Biochemist: The target is a DUF4326 domain-containing protein: MMKVLIMYHPDFASKGKFVRKLTRIFSESSEYEILYFEDHQDLIHNHFASDLILKLDHDTLADPFKIDLTHAIIFDSALKPVFTTVYETLSSQIPVRYIKDKITFVSNKDRGEHFDVYCGRGTLWGNPYAIGVDGDRDEVIRKFKYDFDRNFLKGGEDFKEKLKAHRGKILGCHCKPYPCHGDVLARFLNELDDGE

The starting binder is a nanobody, numbered sequentially along its chain: QVQLVESGGGVVQAGGSLRLSCAASGSTDNIMRYAWYRQAPGNVRRLVAAILTRNGNTNYEDSVRGRFTISRDNAENTVSLQMNSLKPEDTAIYYCNVIRFSRDTGRFSESWGQGTQVTVSS

Structure prediction before any mutation:
């Protein structure tokens, strides 16, 4: 029976890529147990039966041989990887499949953080709802998301099509570490399957 | 598919030595790990030793460390387990195991040998 550690970047949200990669990996009739530390996007719980999965304590990774860990599958950001040290440690002891994904991030322009695409007011990507005028921070983001989901933003369906060109980039805003509409844009992009 | 053929089991006195061998055939080009497992009567199968093909790194169960040595011959697709200073508690069926990764299918797969009996008499 194979014991498989699955790890994925907290912002990896592509159910399509997750299922596609894992279906190809587990499509044979091998007995298996799925081990994980975190399931930030519920990808593991939504894909595997609950009796096949086991949450590990963070200290367990120190000795994968003791728990008979047979291999690992890691989904990480191409741009801002968080598992490079884990990958190096694990891959010295067990087989590891390291899968990079074009994860989109949001940065704060006012903090001097790098960005590839500005998404503030005055751009196509800006939130038309203003804090203090159209509600508080949470309310203006909710209104933006409502319009985004329904193609009510400027450009209609073309908004999302043009946005797709920015998958895997850093979106510049003014709000981080507070939530902003950039999170709605990045989430949409991170839910896409990159086909790789 | 990978086929695994084990040899070298038998009966030996405590303190003696045995060398197990496992020959892999078939689709061997993407073997990622060779391992030896053992199963004592009434117990679950347990990992004893493993060797990675990528870097040659080895790992051992604590009870066999310093007595057992796993080694690999790339030219013959063979993995061996040298077992020295054998104890009665080493009595078990020993199984060869491989993990392979197919780039064509994107799949990990596992293969097992038939097992070979090791009996250590006091």
């Amino acid at each position: 029976m194979m014991k498989v550690l699955i790890m994925y970047h907290p912002d990896f949200a592509s159910k399509g890529k997750f299922v596609r990669k894992l279906t190809r990996i587990f499509s044979e009739s091998s007995e298996y147990e799925i081990l994980y530390f975190e399931d930030h996007q519920d990808l593991i719980h939504n894909h595997f039966a609950s009796d096949l999965i086991l949450k590990l304590d963070h200290d367990t990774l120190a000795d994968p041989f003791k728990i008979d860990l047979t291999h690992a599958i890691i989904f990480d950001s191409a741009l801002k990887p968080v598992f490079t040290t884990v990958y190096e440690t694990l891959s010295s002891q067990i087989p590891v499949r390291y899968i990079k994904d074009k994860i989109t991030f949001v940065s704060n322009k006012d903090r001097g953080e790098h960005f590839d695409v500005y998404c503030g007011r005055g751009t196509l990507w800006g939130n038309p709802y203003a804090i203090g005028v159209d509600g508080d921070r949470d309310e203006v983001i909710r209104k933006f998301k409502y319009d985004f989901d329904r193609n009510f933003l400027k450009g209609g369906e073309d908004f999302k099509e043009k946005l797709k060109a920015h998958r895997g980039k850093i979106l510049g805003c003014h709000c981080k570490p507070y939530p902003c509409h950039g999170d709605v844009l990045a989430r949409f992009l991170n839910e896409l399957d990159d086909g790789e | 598919q990978v086929q695994l053929v084990e040899s070298g089991g038998g009966v030996v006195q405590a303190g003696g030595s045995l060398r197990l061998s496992c020959a892999a055939s078939g689709s061997t080009d993407n073997i990622m790990r060779y391992a030896w497992y053992r199963q004592a009567p009434g117990n679950v199968r347990r990992l004893v030793a493993a060797i990675l093909t990528r870097n040659g790194n080895t790992n051992y169960e604590d009870s066999v460390r310093g007595r057992f040595t796993i080694s690999r011959d790339n030219a013959e697709n063979t993995v061996s387990l040298q077992m020295n200073s054998l104890k009665p508690e080493d009595t078990a069926i020993y199984y060869c195991n491989v993990i392979r990764f197919s780039r064509d299918t994107g799949r990990f797969s596992e293969s097992w040998g038939q097992g070979t009996q090791v009996t250590v008499s006091s």

Where do they meet?

Structural biologist: The nanobody's CDR1 and CDR2 cover target Ser91 to Pro95, and its framework meets target Phe65 and Asp68. CDR3 reaches the target's N-terminus, Arg24 to Glu28, His71, Pro95 and Arg97. All structures and binding changes here are computed, with no measurement to confirm them.

Biochemist: What does T105D do in CDR3?

Structural biologist: Thr105 hydrogen-bonds through its backbone to target Arg24. The substitution is predicted to impair binding, and no reliable pose emerges. Aspartate keeps that backbone, so the old contact doesn't explain the loss.

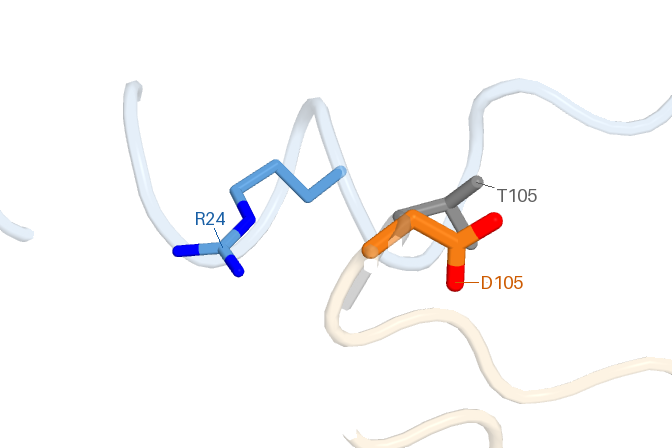
T105D is shown with the old side chain gray, the new one orange and target Arg24 blue. Throughout, dashed lines are the polar contacts of just the one model drawn; a bond that most other predictions lack is treated as absent in the text.

Biochemist: And T105D+F108T?

Structural biologist: This also replaces Phe108, which rests against target His71, Pro95 and Arg97. Predicted binding is far weaker, with placement uncertain. The loss exceeds that of T105D alone, suggesting that threonine cannot fill the ring's space.

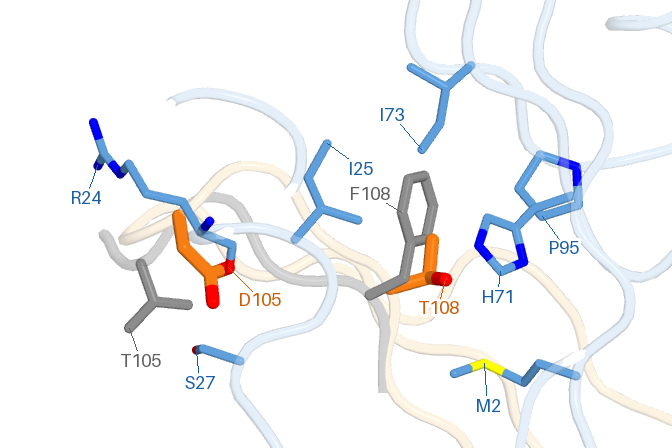
T105D+F108T is shown with target Arg24, His71 and Pro95.

Biochemist: What about N59V in CDR2?

Structural biologist: Asn59 touches target Phe65. Predicted binding is about the same, so the starting design stays. The nanobody adopts a different pose, with Val59 against target Phe152 and Gly156, which says little about valine at the original site.

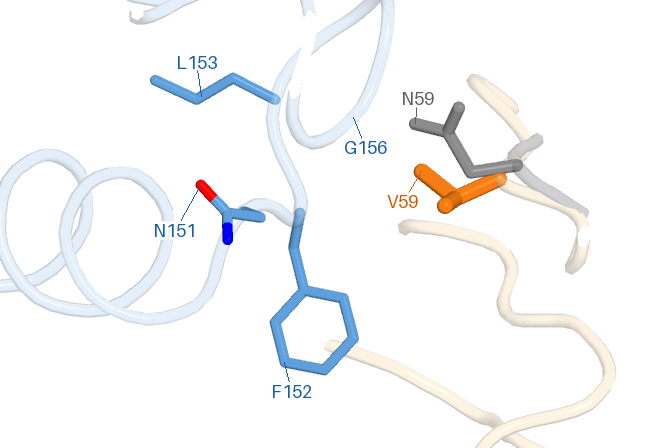
N59V is shown with target Phe152 and Gly156.

Biochemist: How does R107W fare?

Structural biologist: CDR3's Arg107 lies along target Arg24, Ile25 and Glu28, hydrogen-bonding to the Arg24 backbone and Ser27 and forming a salt bridge with Glu28. Tryptophan is predicted to impair binding greatly. No dependable pose results; perhaps the rigid, bulky ring fits poorly here.

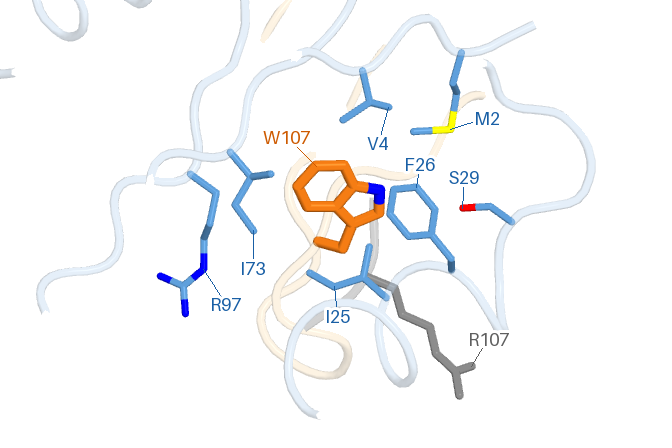
R107W is shown with target Ile25, Phe26 and Arg97.

Biochemist: What happens with L52V?

Structural biologist: Leu52 in CDR2 nestles against target Ser92, Gln93, Ile94 and Pro95. Predicted binding is much weaker. The new contacts are uncertain, but the shorter, beta-branched valine may not span that stretch.

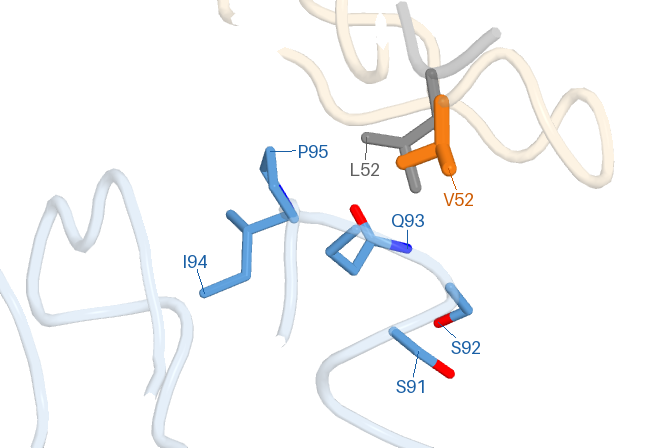
L52V is shown with target Ser91 to Pro95.

Biochemist: And nearby R54Y?

Structural biologist: Arg54 hydrogen-bonds to the backbone of target Ser91. This candidate's predicted binding is far weaker, and its position is unresolved. The aromatic ring may be hard to accommodate where flexible arginine fits.

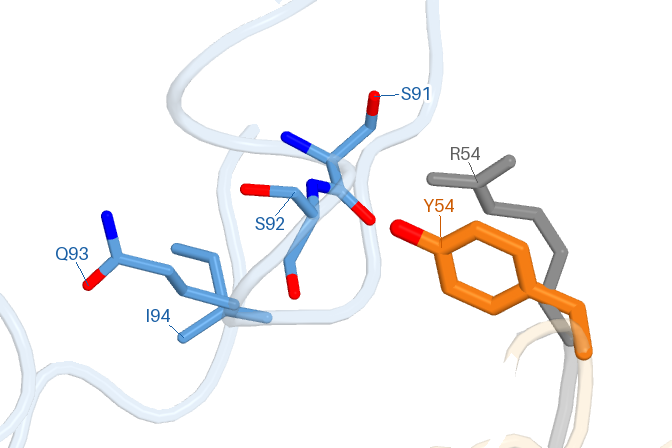
R54Y is shown with target Ser91 to Ile94.

Biochemist: What does L52N+R107A give?

Structural biologist: It replaces the leucine on target Ser92 to Pro95 and the arginine paired with target Glu28. The combination is predicted to impair binding severely, leaving no trustworthy pose. Lost packing is plausible, but this candidate cannot assign the effect to either substitution.

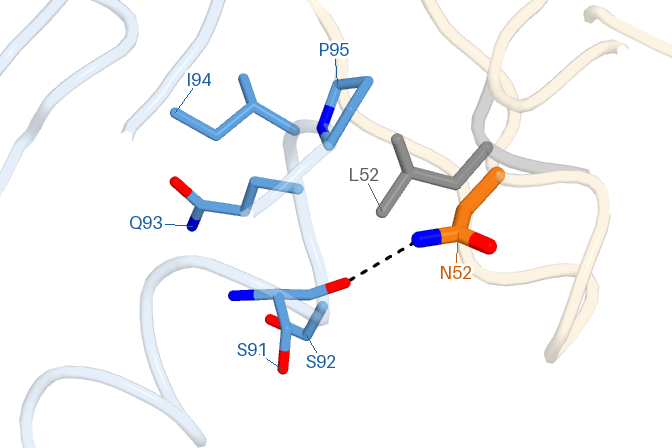
L52N is shown with target Ser91 to Pro95.

Biochemist: What about M32R in CDR1?

Structural biologist: Met32 leans on target Pro95. Predicted binding is stronger, making this the current lead. Arg32 keeps that contact, while binder Phe108 gains target Val96 and binder Thr105 loses its bond to target Arg24. Arginine's long stem may stand in for methionine, though these contacts don't clearly explain the gain.

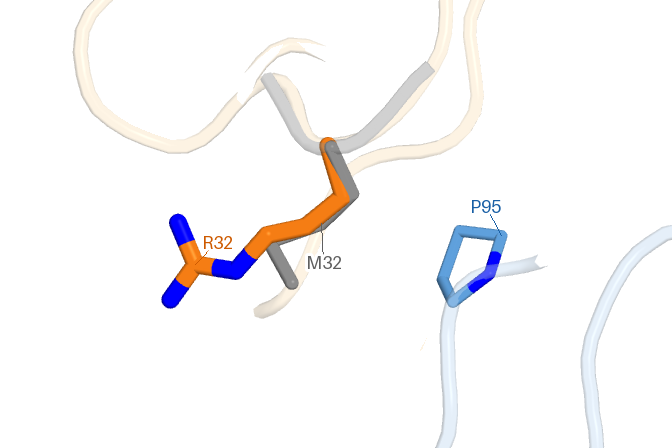
M32R is shown with target Pro95.

Biochemist: On that background, what does I99M do?

Structural biologist: Ile99 in CDR3 contacts target Met2. Methionine is predicted to impair binding sharply, and the complex is poorly defined. Both side chains are hydrophobic, so isoleucine's compact, branched shape may matter.

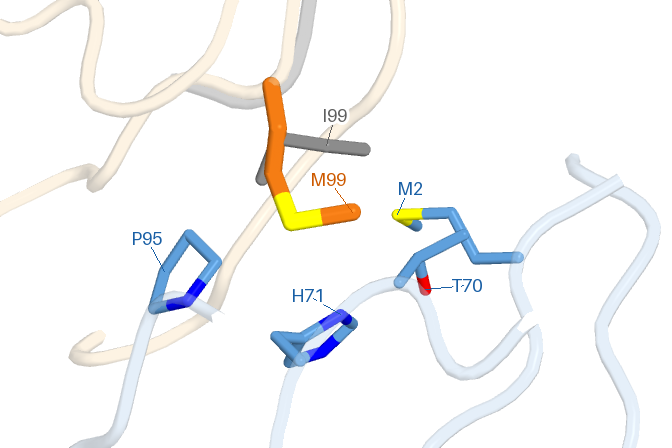
I99M is shown with target Met2, Thr70, His71 and Pro95.

Biochemist: And L52N by itself?

Structural biologist: Leu52 still covers target Ser92 to Pro95. Predicted binding is far weaker than the current lead's, with no reliable placement. As with valine, this background seems to need leucine's reach and nonpolar surface.

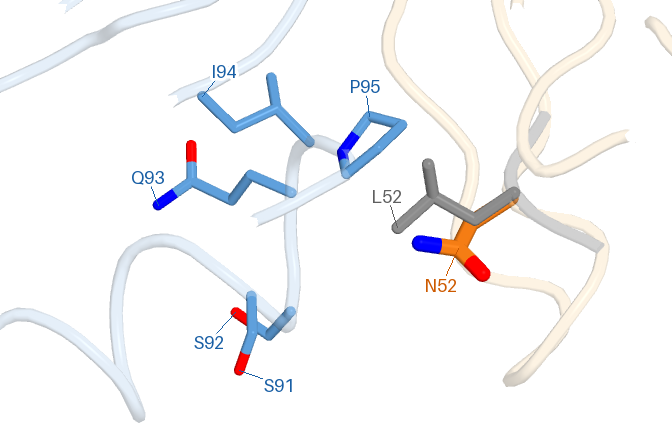
L52N is shown with target Ser91 to Pro95.

Biochemist: How does R32D compare?

Structural biologist: Arg32 sits against target Pro95. With aspartate, predicted binding is much weaker and the contacts are unclear. Methionine and arginine both offer long side chains, so the short reach, the negative charge or both may be responsible.

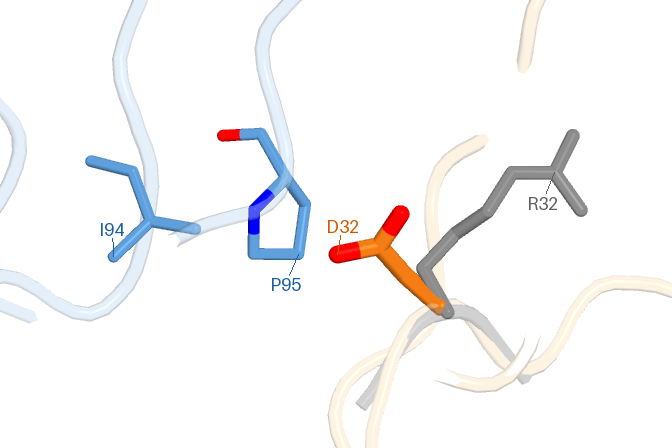
R32D is shown with target Ile94 and Pro95.

Biochemist: What about G106D in CDR3?

Structural biologist: Gly106 makes a backbone hydrogen bond to target Arg97. The substitution is predicted to improve binding and joins M32R in the current lead. Asp106 forms salt bridges with target Lys21 and Arg97 and touches Arg24. Binder Asp106 and Phe108 both bond backbone to backbone with target Ile25, while Phe108 leaves target Val96. The carboxylate probably suits this basic patch.

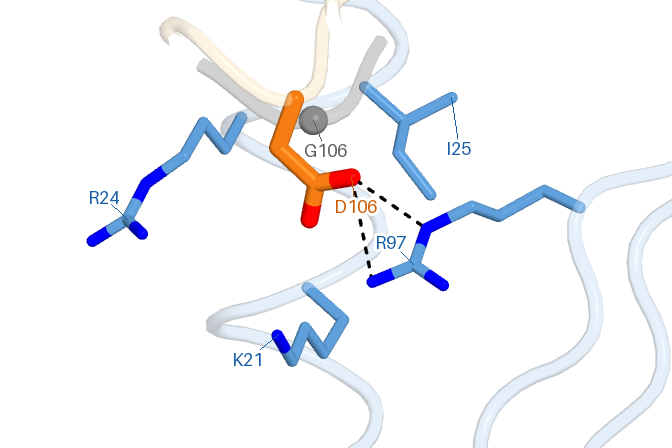
G106D is shown with target Lys21, Arg24, Ile25 and Arg97.

Biochemist: What comes of N55F+E110S?

Structural biologist: CDR2's Asn55 hydrogen-bonds to the target's Ser92 backbone. CDR3's Glu110 bonds to the target's Met1 backbone and touches Met1 and Met2. Predicted binding is far weaker, without a convincing pose. Lost hydrogen bonds could explain it, but the substitutions' effects cannot be separated.

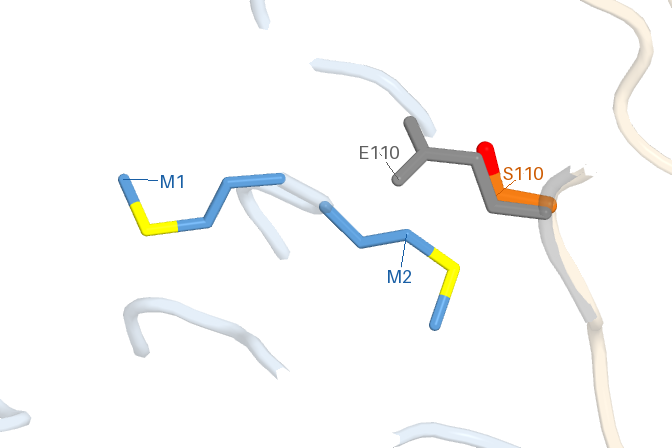
E110S is shown with target Met1 and Met2.

Biochemist: And R107A+S109G?

Structural biologist: Arg107 now touches target Arg24 and forms a salt bridge with Glu28, while binder Ser109 only grazes target Met2. The pair is predicted to improve binding greatly and is carried into the current lead.

Ala107 touches target Glu28, and Gly109 still just brushes target Met2. Target Glu28 gains a salt bridge from binder Arg100 and a hydrogen bond from binder Thr105. The binder's Phe108 backbone bonds to target Ser29, though Asp106 loses target Lys21. Smaller residues may let CDR3 settle differently, but neither substitution can take sole credit.

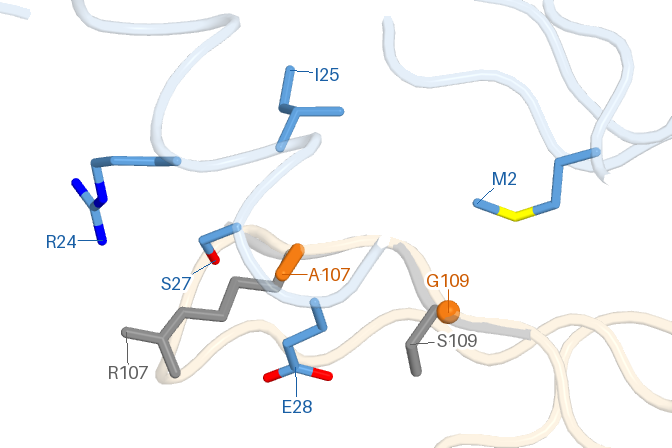
R107A+S109G is shown with target Met2, Arg24 and Glu28.

Biochemist: What does E110D change?

Structural biologist: Glu110 lies against target Met1 and Met2, bonding to the Met1 backbone. Predicted binding is essentially unchanged, and the current lead stays. The shorter Asp110 keeps only the contact with target Met2, suggesting that the hydrogen bond is dispensable here.

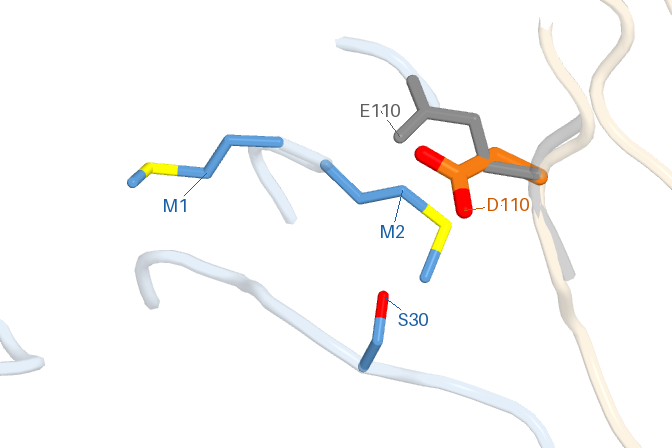
E110D is shown with target Met1, Met2 and Ser30.

Biochemist: How about L52N+R54G?

Structural biologist: Leu52 covers target Ser92 to Pro95, and Arg54 touches and hydrogen-bonds to target Ser91. Predicted binding is about level, so the pair isn't kept.

Asn52 bonds to the target's Gln93 backbone, while Gly54 has no lasting contact. Binder Ile99 moves from target Met2 to His71 and Pro95, and binder Arg100 gains a backbone bond to target His71. Binder Arg33 and Asn57 lose target Pro95 and Ser92, respectively. This rearrangement may offset losing leucine, and either Gly54 or the altered CDR3 could permit it.

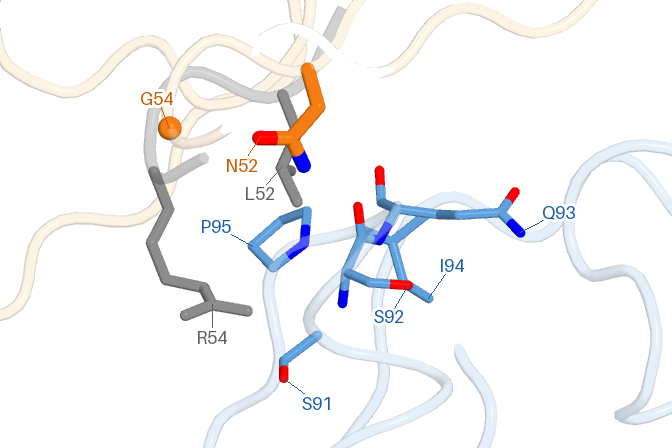
L52N+R54G is shown with target Ser91 to Pro95.

Biochemist: And R33S+D106I?

Structural biologist: CDR1's Arg33 rests on target Pro95. Asp106 touches target Arg24, bonds to the Ile25 backbone and pairs with Arg97. Together the substitutions are predicted to impair binding heavily, and the pose is uncertain. Losing the salt bridge or the proline contact may contribute, but neither is isolated.

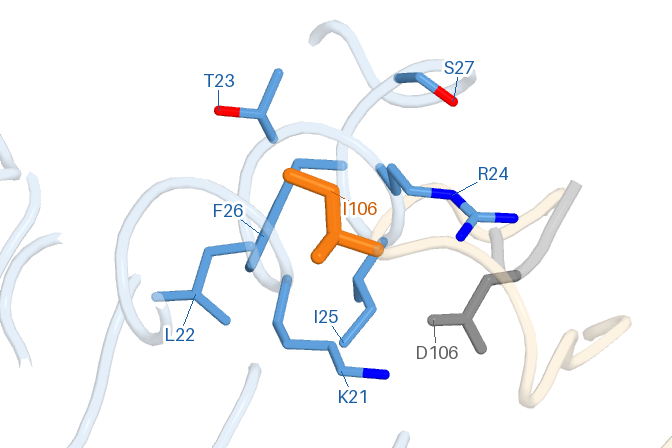
D106I is shown with target Lys21 to Ser27.

Biochemist: Which design is best overall?

Structural biologist: M32R+G106D+R107A+S109G, with a confidently modelled interface and far stronger predicted binding than the start. Its sequence is: QVQLVESGGGVVQAGGSLRLSCAASGSTDNIRRYAWYRQAPGNVRRLVAAILTRNGNTNYEDSVRGRFTISRDNAENTVSLQMNSLKPEDTAIYYCNVIRFSRDTDAFGESWGQGTQVTVSS

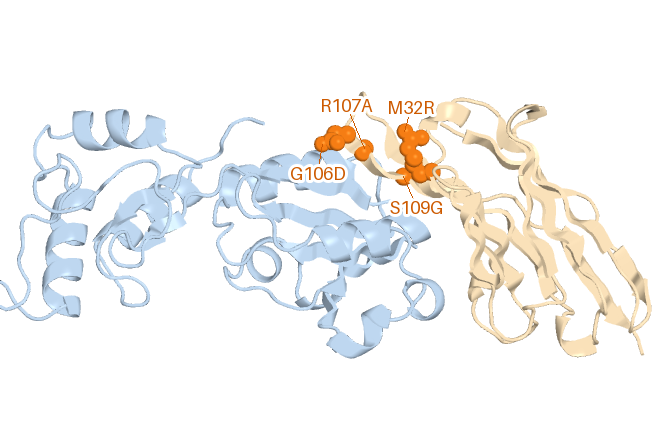
The whole complex is shown with the target pale blue, the binder pale orange and the side chains that differ from the start as orange spheres.

Biochemist: So what does this target want from a binder?

Structural biologist: The predictions favor substantial side chains around target Pro95: binder Arg32, Arg33, Leu52 and aromatic Phe108. They favor branched Ile99 against target Met2, and acidic Asp106 beside target Arg97. Small residues at binder positions 107 and 109 are favored together, with Arg100 and Thr105 engaging target Glu28 and the CDR3 backbone bonding to target Ile25. Framework Tyr37 and Leu47 meet target Asp68, though no candidate tests them.

In the binder, the predictions argue against aspartate at 32 or 105, methionine at 99, tyrosine at 54, tryptophan at 107 and probably threonine at 108. They also disfavor valine or asparagine as lone substitutions at 52; asparagine is tolerated only in the candidate that also carries Gly54 and the altered CDR3.